# A nanobody interface on an acyl carrier protein

The target was an acyl carrier protein from an unclassified Streptomyces, and the binder was a nanobody. All structures and binding effects described here are computational predictions; no experimental measurements were used.

Target sequence: MVEAADTSSEAVFNQVVDVLVDELGVPRSKITPESHVFRDLGLDSLDLMTAVTLFEGRFGVTILDEDIGHMVVVQDAADVVLSKVRS

Starting nanobody, the first baseline: QVQLVESGGGLVQAGGTLKLSCAASGSSVSNLLMAWYRQAPGKQRELVASITRRGSTHYADSVKGRFTISKDNAENTLYLRMNSLKPEDTAVYYCKAYELRDGIAVGYWGQGTQVTVSS

The two are predicted to dock like this:
């Protein structure tokens, strides 16, 4: 069923967005898959690390420094989380 | 620069309680993102609990309801109270902190404290 792969990807993305909104106070209207975490969302580097620790706890995954270096836009964060959940 | 020193580890029987401490220096814990990680032999280091600068807490599912993370601004110390300990909680527990320096998050680790839970 096509739903399982796409829904899992979208489910992870939506949960990533929920963390940004609920825990970091980012207005949901600012968040698209292409939104830059620093420039567009107004987050600083420590905010990004806060989000990462929340993802680790929520998803039960380990996110490495090398993974974090690839998180430029919101979709990157979702992709990293998805890859760790499926590994 | 931030320095972190863990204490409070030890040997405890299953079902027991321990309280870990992480004394911080070089910055106030109120300005830090802080977390406890643990690493069992042969396993990848994993998040146990985190507390944000605003005081919001999060827990790994495996410890939720049993462990409590907190910090004390007056003592500049992070705590982990561990209740209902299980043999699978056996690991070296590490304190982790991030501070913002010149716009960049800088991470610091403590030396670790051993927790051993016997059956």
């Amino acid at each position: 069923m096509v739903e399982a792969a796409d829904t899992s990807s979208e489910a992870v993305f939506n949960q990533v967005v929920d963390v940004l909104v609920d825990e970091l106070g980012v207005p949901r209207s600012k968040i698209t898959p292409e939104s830059h975490v620093f420039r567009d969302l107004g987050l600083d580097s420590l905010d990004l690390m806060t989000a990462v620790t929340l993802f680790e706890g929520r998803f039960g995954v380990t996110i490495l420094d090398e993974d974090i270096g690839h998180m430029v836009v919101v979709q990157d964060a979702a992709d990293v989380v998805l890859s760790k959940v499926r590994s | 620069q931030v320095q972190l020193v863990e204490s409070g580890g030890g040997l405890v029987q299953a079902g027991g309680t321990l309280k870990l401490s992480c004394a911080a220096s070089g910055s106030s814990v109120s300005n830090l993102l802080m977390a406890w990680y643990r690493q069992a032999p042969g396993k990848q280091r994993e998040l146990v609990a985190s507390i944000t600068r605003r005081g919001s807490t999060h827990y790994a599912d495996s410890v939720k309801g049993r462990f409590t993370i907190s910090k004390d601004n007056a003592e500049n110390t992070l705590y982990l109270r561990m209740n209902s300990l299980k043999p699978e909680d056996t690991a070296v527990y590490y304190c982790k902190a991030y501070e913002l320096r010149d716009g960049i998050a800088v991470g610091y680790w403590g030396q670790g404290t051993q927790v051993t839970v016997s059956s």

## The third loop at Asp44 and Leu46

The first mutant carried two swaps in CDR3, the third binding loop: glutamate 99 to methionine and leucine 100 to histidine (residues are numbered sequentially along each chain). In the baseline, the binder's Glu99 made only slight contact with the target's Leu46, while Leu100 lay against the target's Asp44 and Leu46.

The double mutant was predicted to bind worse, and the baseline was kept. His100 gained a hydrogen bond to Asp44 and stayed against both target residues, and Met99 still only grazed Leu46. Histidine is more polar than leucine, which may have suited Leu46 less well, but the two swaps were not separated.

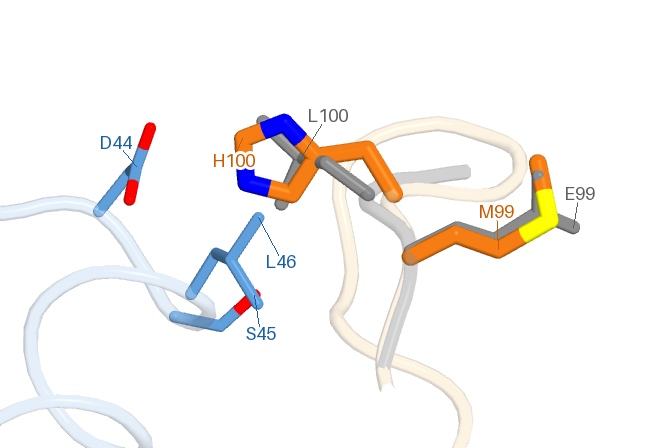
Close-up of the swaps leucine 100 to histidine and glutamate 99 to methionine, with the old side chains in gray, the new ones in orange and the target's Asp44, Ser45 and Leu46 in blue. The close-ups each come from a single predicted structure, whose polar contacts are dashed; the discussion ignores those that don't recur across predictions.

## The second loop near Leu54 and Asp47

The next mutant had one swap in CDR2, histidine 58 to leucine. The binder's His58 rested against the target's Leu54 in the baseline.

This mutant was inferior by the score, so His58 stayed. Leu58 kept the contact with Leu54, so the contacts do not explain the loss. Leucine did give up the polar ring of histidine, which may have mattered beside a surface that also includes the target's Glu23.

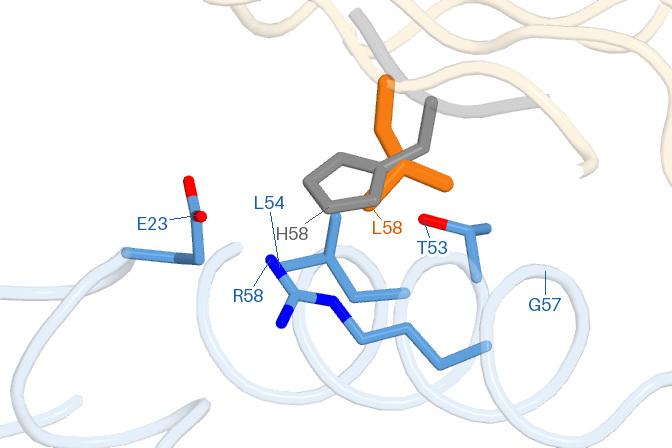
Close-up of histidine 58 to leucine, with the target's Glu23, Thr53, Leu54, Gly57 and Arg58 drawn.

Another CDR2 mutant changed arginine 53 to lysine. In the baseline, Arg53 formed salt bridges with the target's Asp44 and Asp47 and also lay against Leu46.

The lysine mutant came out ahead in the prediction and became the new baseline. This was not what its contacts would suggest: Lys53 showed no salt bridge and only a slight touch on Leu46. The swap did keep a positive charge near two acidic target residues, but the source of the gain remained unclear.

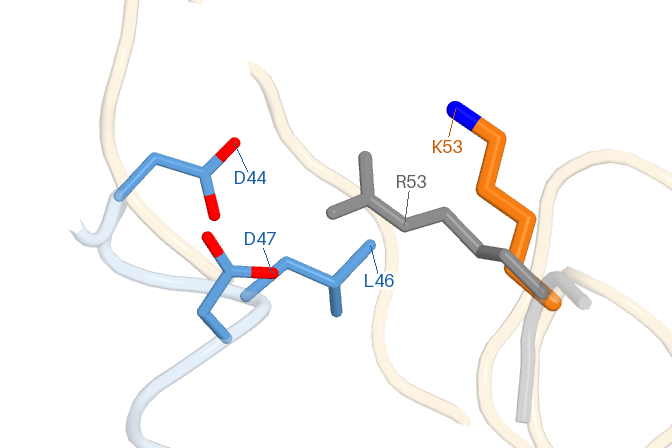
Close-up of arginine 53 to lysine, with the target's Asp44, Leu46 and Asp47 drawn.

## The Met49 surface and its edge at Ser45

Four swaps across all three loops were then made together: leucine 33 to threonine and alanine 35 to leucine in CDR1, serine 56 to asparagine in CDR2, and tyrosine 98 to leucine in CDR3. In the baseline, Leu33 lay against the target's Met49 and Thr50, and Tyr98 against Met49. Ala35 and Ser56 made slight contact with Thr53 and Glu23 respectively.

Predicted binding was much weaker, and the baseline stood. The model gave no dependable placement for the mutant, so its new contacts could not be read. Threonine is smaller and more polar than leucine and may have served the Met49 surface poorly, but no single swap could be blamed.

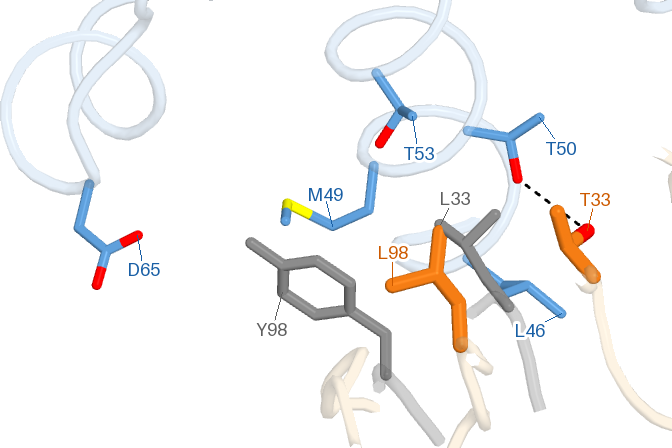
Close-up of leucine 33 to threonine and tyrosine 98 to leucine, with the target's Leu46, Met49, Thr50, Thr53 and Asp65 drawn.

Two CDR3 swaps followed, isoleucine 104 to glutamine and glycine 107 to alanine. Ile104 touched the target's Ser45 only lightly, and Gly107 had no lasting contact with the target.

The pair made a better predicted binder, and both swaps were carried forward. Gln104 touched Ser45 as lightly as before, and Ala107 still made no lasting contact. The interface therefore did not account for the gain. Alanine is less flexible than glycine, so a steadier loop was one possible reason.

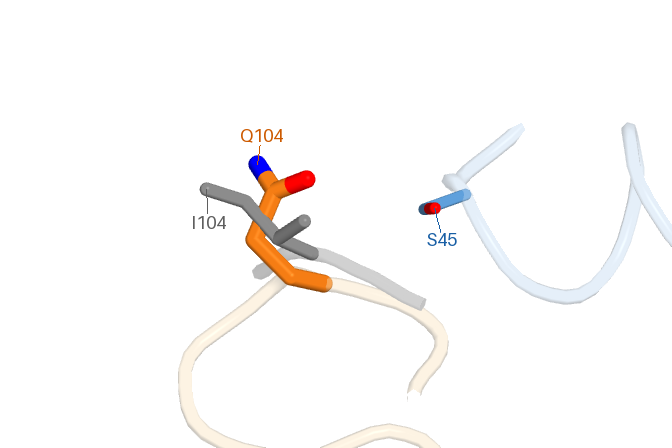
Close-up of isoleucine 104 to glutamine, with the target's Ser45 drawn.

In CDR1, leucine 33 was next changed to tyrosine. Leu33 was still in contact with the target's Met49 and Thr50.

The mutant was predicted to bind far worse, and Leu33 was retained. No reliable pose emerged from which to read the contacts of Tyr33. Tyrosine is bulkier than leucine and carries a hydroxyl group, so it may not have fitted the space beside Met49.

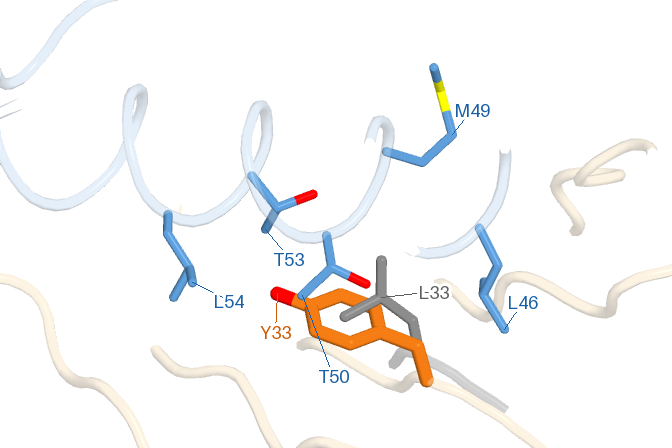
Close-up of leucine 33 to tyrosine, with the target's Leu46, Met49, Thr50, Thr53 and Leu54 drawn.

In CDR3, alanine 105 was changed to glutamate. The backbone of Ala105 made a hydrogen bond to the target's Ser45, and its small side chain sat against Ser45, Leu46 and Met49.

This mutant fell far behind in the prediction, and the baseline did not change. The modelled complex was too uncertain to show what Glu105 touched. Glutamate is larger than alanine and negatively charged, a likely handicap close to the target's Asp44.

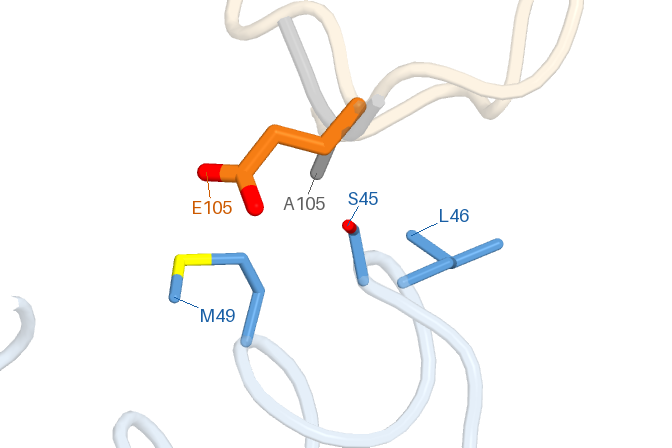
Close-up of alanine 105 to glutamate, with the target's Ser45, Leu46 and Met49 drawn.

## The second loop beside Thr50 and Glu23

Threonine 52, in CDR2, was changed to asparagine. Thr52 lay against the target's Thr50 in the baseline.

The asparagine mutant was a much poorer predicted binder and was not kept. Asn52 had no lasting contact with the target. Asparagine is more polar than threonine and lacks its methyl group, which probably cost the contact with Thr50.

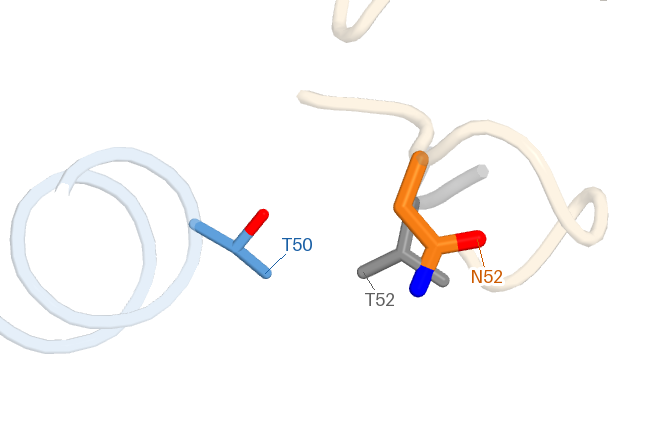
Close-up of threonine 52 to asparagine, with the target's Thr50 drawn.

Histidine 58 was then changed to tyrosine. By this stage, the baseline's His58 made a hydrogen bond to the target's Glu23 and lay against both Glu23 and Leu54.

Predicted binding was much weaker, and His58 stayed in place. Tyr58 nevertheless kept the hydrogen bond and both neighbors, and the binder's Lys53 moved against Leu46. These contacts do not explain the drop; the greater size of tyrosine may have strained the fit.

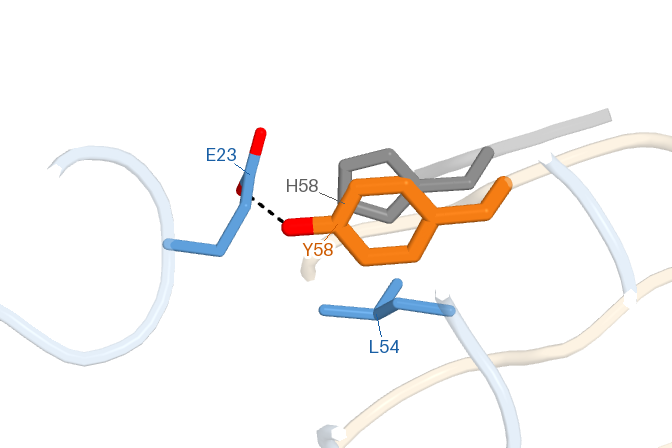
Close-up of histidine 58 to tyrosine, with the target's Glu23 and Leu54 drawn.

## Between Ser45, Glu23 and Thr50

The next mutant returned glutamine 104 to isoleucine in CDR3 while leaving Ala107 in place. Gln104 had only a light touch on the target's Ser45.

By the score, the mutant was level with the baseline, which was left unchanged. Ile104 touched Ser45 just as lightly. Because this mutant kept only the alanine from the earlier pair, the comparison suggested that most of that pair's gain came from Ala107. Position 104 appeared to accept either side chain.

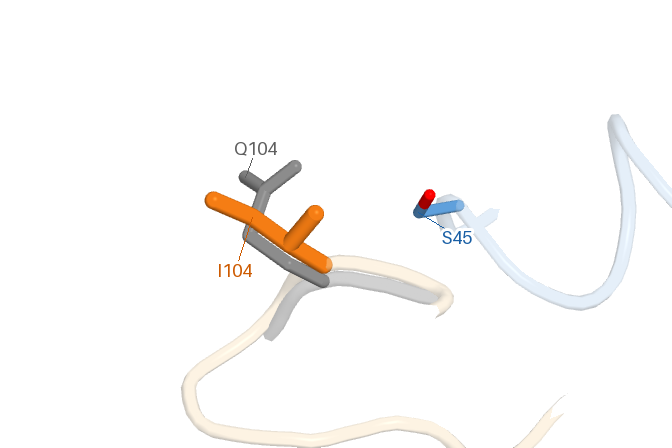
Close-up of glutamine 104 to isoleucine, with the target's Ser45 drawn.

Two loops changed together in the following mutant: arginine 54 to tyrosine in CDR2 and tyrosine 98 to methionine in CDR3. The side chain of Arg54 made a hydrogen bond to the backbone of the target's Glu23, while Tyr98 lay against Met49.

The mutant came out behind in the prediction, and neither swap was adopted. Tyr54 made no lasting contact with the target. Met98 stayed on Met49, but the binder's Leu33 lost its own contact there. The loss of arginine's charge and hydrogen bond may have contributed, though the effects of the two swaps could not be separated.

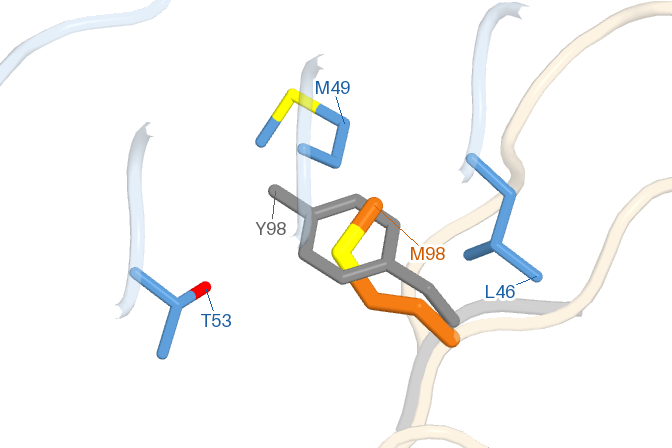
Close-up of tyrosine 98 to methionine, with the target's Leu46, Met49 and Thr53 drawn.

Arginine 54 was also changed to phenylalanine, this time together with alanine 105 to serine in CDR3. Arg54 still held the backbone of Glu23, and Ala105 still made its backbone hydrogen bond to Ser45 and rested against Ser45, Leu46 and Met49.

This pair was far inferior by the score, and the baseline remained. Its placement on the target was too doubtful for contacts to be assigned. Phenylalanine cannot replace arginine's hydrogen bond, and serine is more polar than alanine; either change could have hurt.

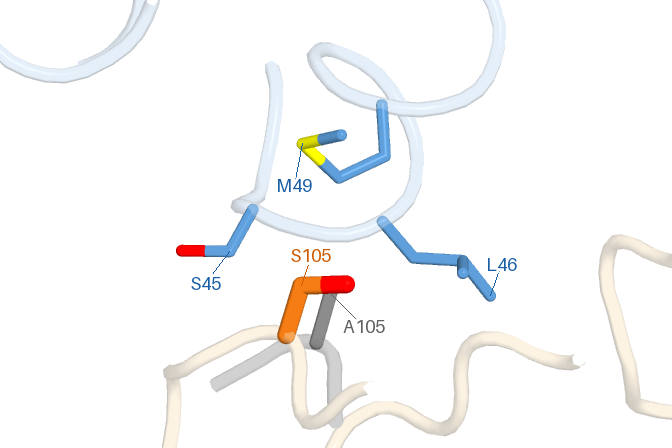
Close-up of alanine 105 to serine, with the target's Ser45, Leu46 and Met49 drawn.

Threonine 52 was changed again, now to valine. Thr52 was in contact with the target's Thr50.

The valine mutant was predicted to bind better and became the baseline. Val52 kept Thr50 and added Leu54, while the binder's Arg54 came to rest against Glu23. Valine is close to threonine in size but nonpolar, which probably suited Leu54.

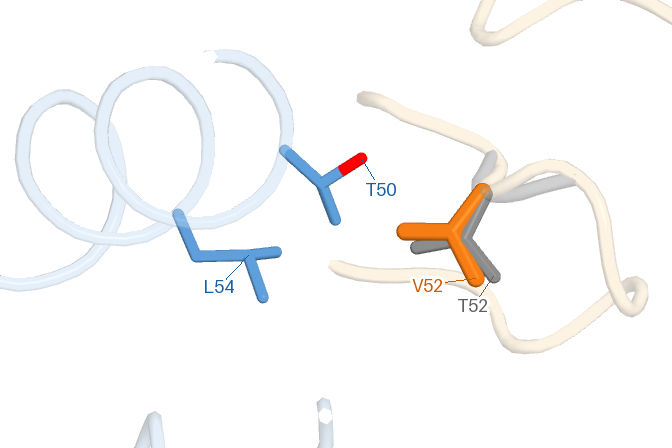
Close-up of threonine 52 to valine, with the target's Thr50 and Leu54 drawn.

## The third loop and its partner at Met49

Tyrosine 98, in CDR3, was changed to leucine as a single swap. Tyr98 lay against the target's Met49, near the binder's Leu33.

The mutant was a far poorer predicted binder, and Tyr98 was kept. Leu98 still reached Met49, but Leu33 no longer did. Leucine is smaller than tyrosine and lacks its aromatic ring, so it may have filled the shared surface less well.

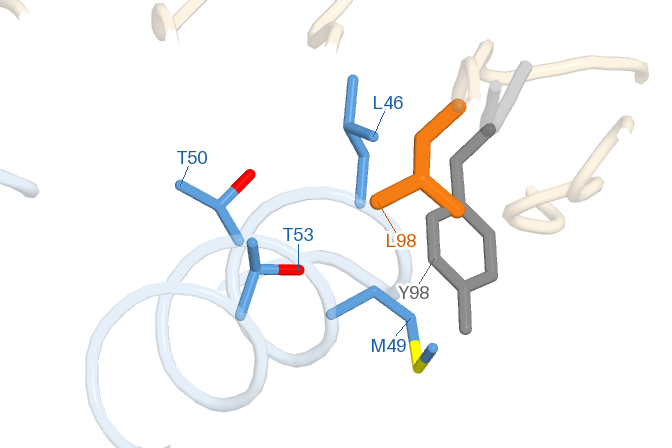
Close-up of tyrosine 98 to leucine, with the target's Leu46, Met49, Thr50 and Thr53 drawn.

Leucine 100 was then changed to arginine. Leu100 was in contact with the target's Leu46.

Predicted binding was far weaker, and Leu100 remained. Arg100 did form a salt bridge with Asp44 and stayed against Leu46. The new charge pair evidently did not make up for replacing a nonpolar side chain with a large charged one.

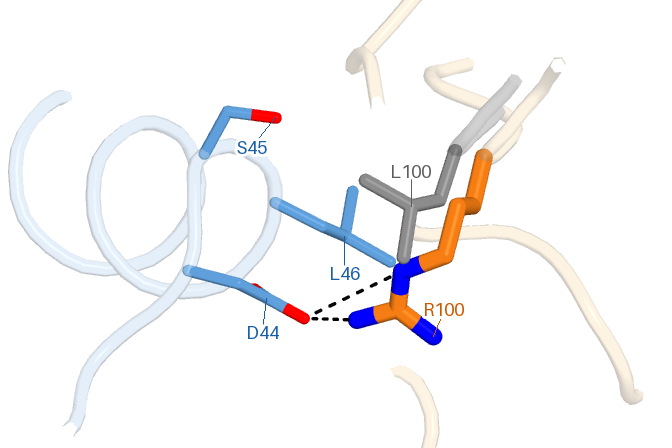
Close-up of leucine 100 to arginine, with the target's Asp44, Ser45 and Leu46 drawn.

Four swaps were next combined: asparagine 31 to aspartate and leucine 33 to isoleucine in CDR1, glycine 55 to aspartate in CDR2, and tyrosine 98 to leucine in CDR3. Leu33 touched the target's Met49 and Thr50, and Tyr98 touched Met49. Asn31 and Gly55 had no lasting target contacts.

This mutant was superior by the score, and all four swaps entered the baseline. Ile33 now lay against Leu46, and Leu98 remained on Met49. Lys53 gained a salt bridge with Asp47 and a contact with Leu24, whereas Arg54 lost its contacts with Glu23. Neither new aspartate touched the target steadily. Since Leu98 alone had been much worse, its effect seemed to depend on its companions, possibly the differently shaped Ile33.

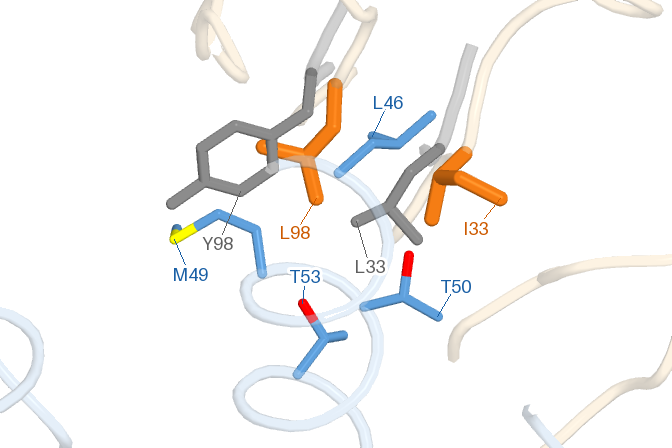
Close-up of leucine 33 to isoleucine and tyrosine 98 to leucine, with the target's Leu46, Met49, Thr50 and Thr53 drawn.

The reverse swap, leucine 98 to tyrosine, was made in this new setting. Leu98 lay against the target's Met49.

The mutant was predicted to bind worse, so Leu98 stayed. Tyr98 touched both Leu46 and Met49, and Ala105 gained Leu46, but Lys53 lost Leu24. With Ile33 present, the bulk of tyrosine may have disturbed the neighboring contacts.

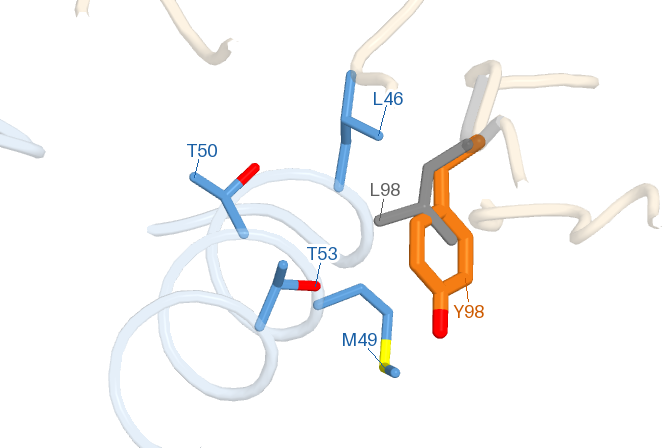
Close-up of leucine 98 to tyrosine, with the target's Leu46, Met49, Thr50 and Thr53 drawn.

Alanine 105 was changed to tyrosine. Its backbone still made the hydrogen bond to Ser45, and its side chain lay against Ser45 and Met49.

The tyrosine mutant came out far behind in the prediction and was set aside. No trustworthy pose was obtained. The much larger side chain probably could not fit where alanine had sat.

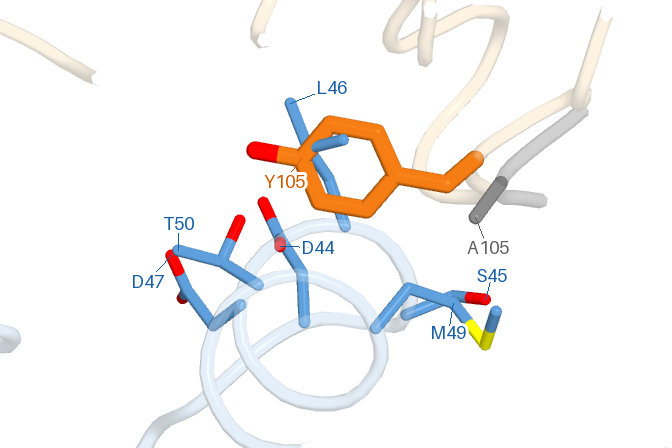
Close-up of alanine 105 to tyrosine, laid onto the earlier design's pose, with the target's Asp44, Ser45, Leu46, Asp47, Met49 and Thr50 drawn.

The same position was changed to valine alongside glutamate 99 to tyrosine, both in CDR3. Glu99 touched Leu46 lightly, and Ala105 had the contacts just described.

Predicted binding was again much weaker, and the baseline held. Val105 lay against Ser45, Leu46 and Met49, but the backbone hydrogen bond to Ser45 was gone. Leu47 also lost Thr53, and Leu100 lost Asp44. Added bulk at 105 may have shifted the loop, although Tyr99 could have contributed.

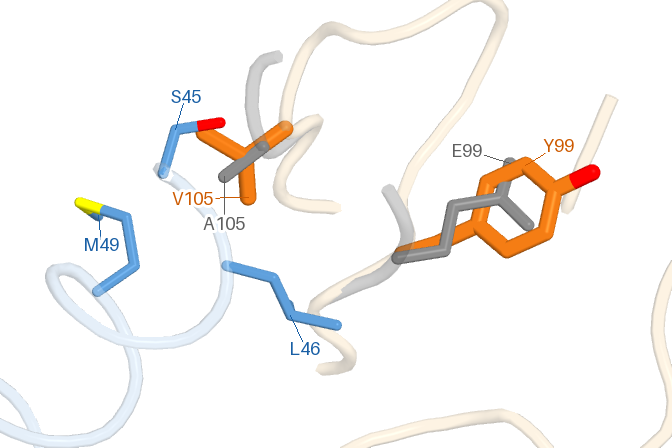
Close-up of alanine 105 to valine and glutamate 99 to tyrosine, with the target's Ser45, Leu46 and Met49 drawn.

## The complete complex

The best design overall was the baseline that carried Asp31, Ile33, Val52, Lys53, Asp55, Leu98, Gln104 and Ala107. It was predicted to bind far better than the starting nanobody, with a confidently modelled interface. Whether it binds in reality is unknown.

Final nanobody: QVQLVESGGGLVQAGGTLKLSCAASGSSVSDLIMAWYRQAPGKQRELVASIVKRDSTHYADSVKGRFTISKDNAENTLYLRMNSLKPEDTAVYYCKALELRDGQAVAYWGQGTQVTVSS

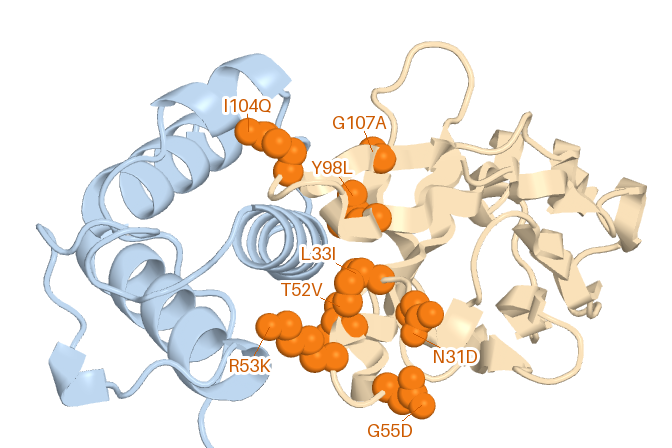
The whole final complex, with the target in pale blue, the binder in pale orange and the side chains that differ from the start shown as orange spheres.

## What this target wants from a binder

The predictions favored a small alanine at binder position 105, where the backbone met the target's Ser45. Glutamate and tyrosine each failed there alone, and serine and valine failed in company. At position 100, they favored nonpolar leucine beside Leu46: arginine was much worse despite its salt bridge with Asp44, and histidine was worse in a double mutant.

Positions 33 and 98 were best treated as a pair facing Leu46 and Met49. Leu98 was favored with Ile33 and the two new aspartates, but not with Leu33. Tyrosine at 33 was strongly disfavored.

In CDR2, the predictions favored nonpolar valine at 52, against Thr50 and Leu54, and disfavored asparagine. They favored lysine at 53, near Asp47, and histidine at 58, beside Glu23 and Leu54, over the alternatives tried. The role of Arg54 stayed uncertain, because its replacements were tested only with other swaps and its contacts with Glu23 were absent from the best design. Away from direct contact, Ala107 appeared helpful, and position 104 was tolerant.

The framework residues Tyr37, Gln44, Arg45 and Leu47 completed the interface around Thr53, Glu56, Gly57 and Thr62, but they were never varied. Overall, the predictions favored compact, nonpolar side chains on the central surface and a positive charge near Asp47. They advised against bulk or negative charge at 105, and against trading a well-placed nonpolar side chain for a single new polar contact.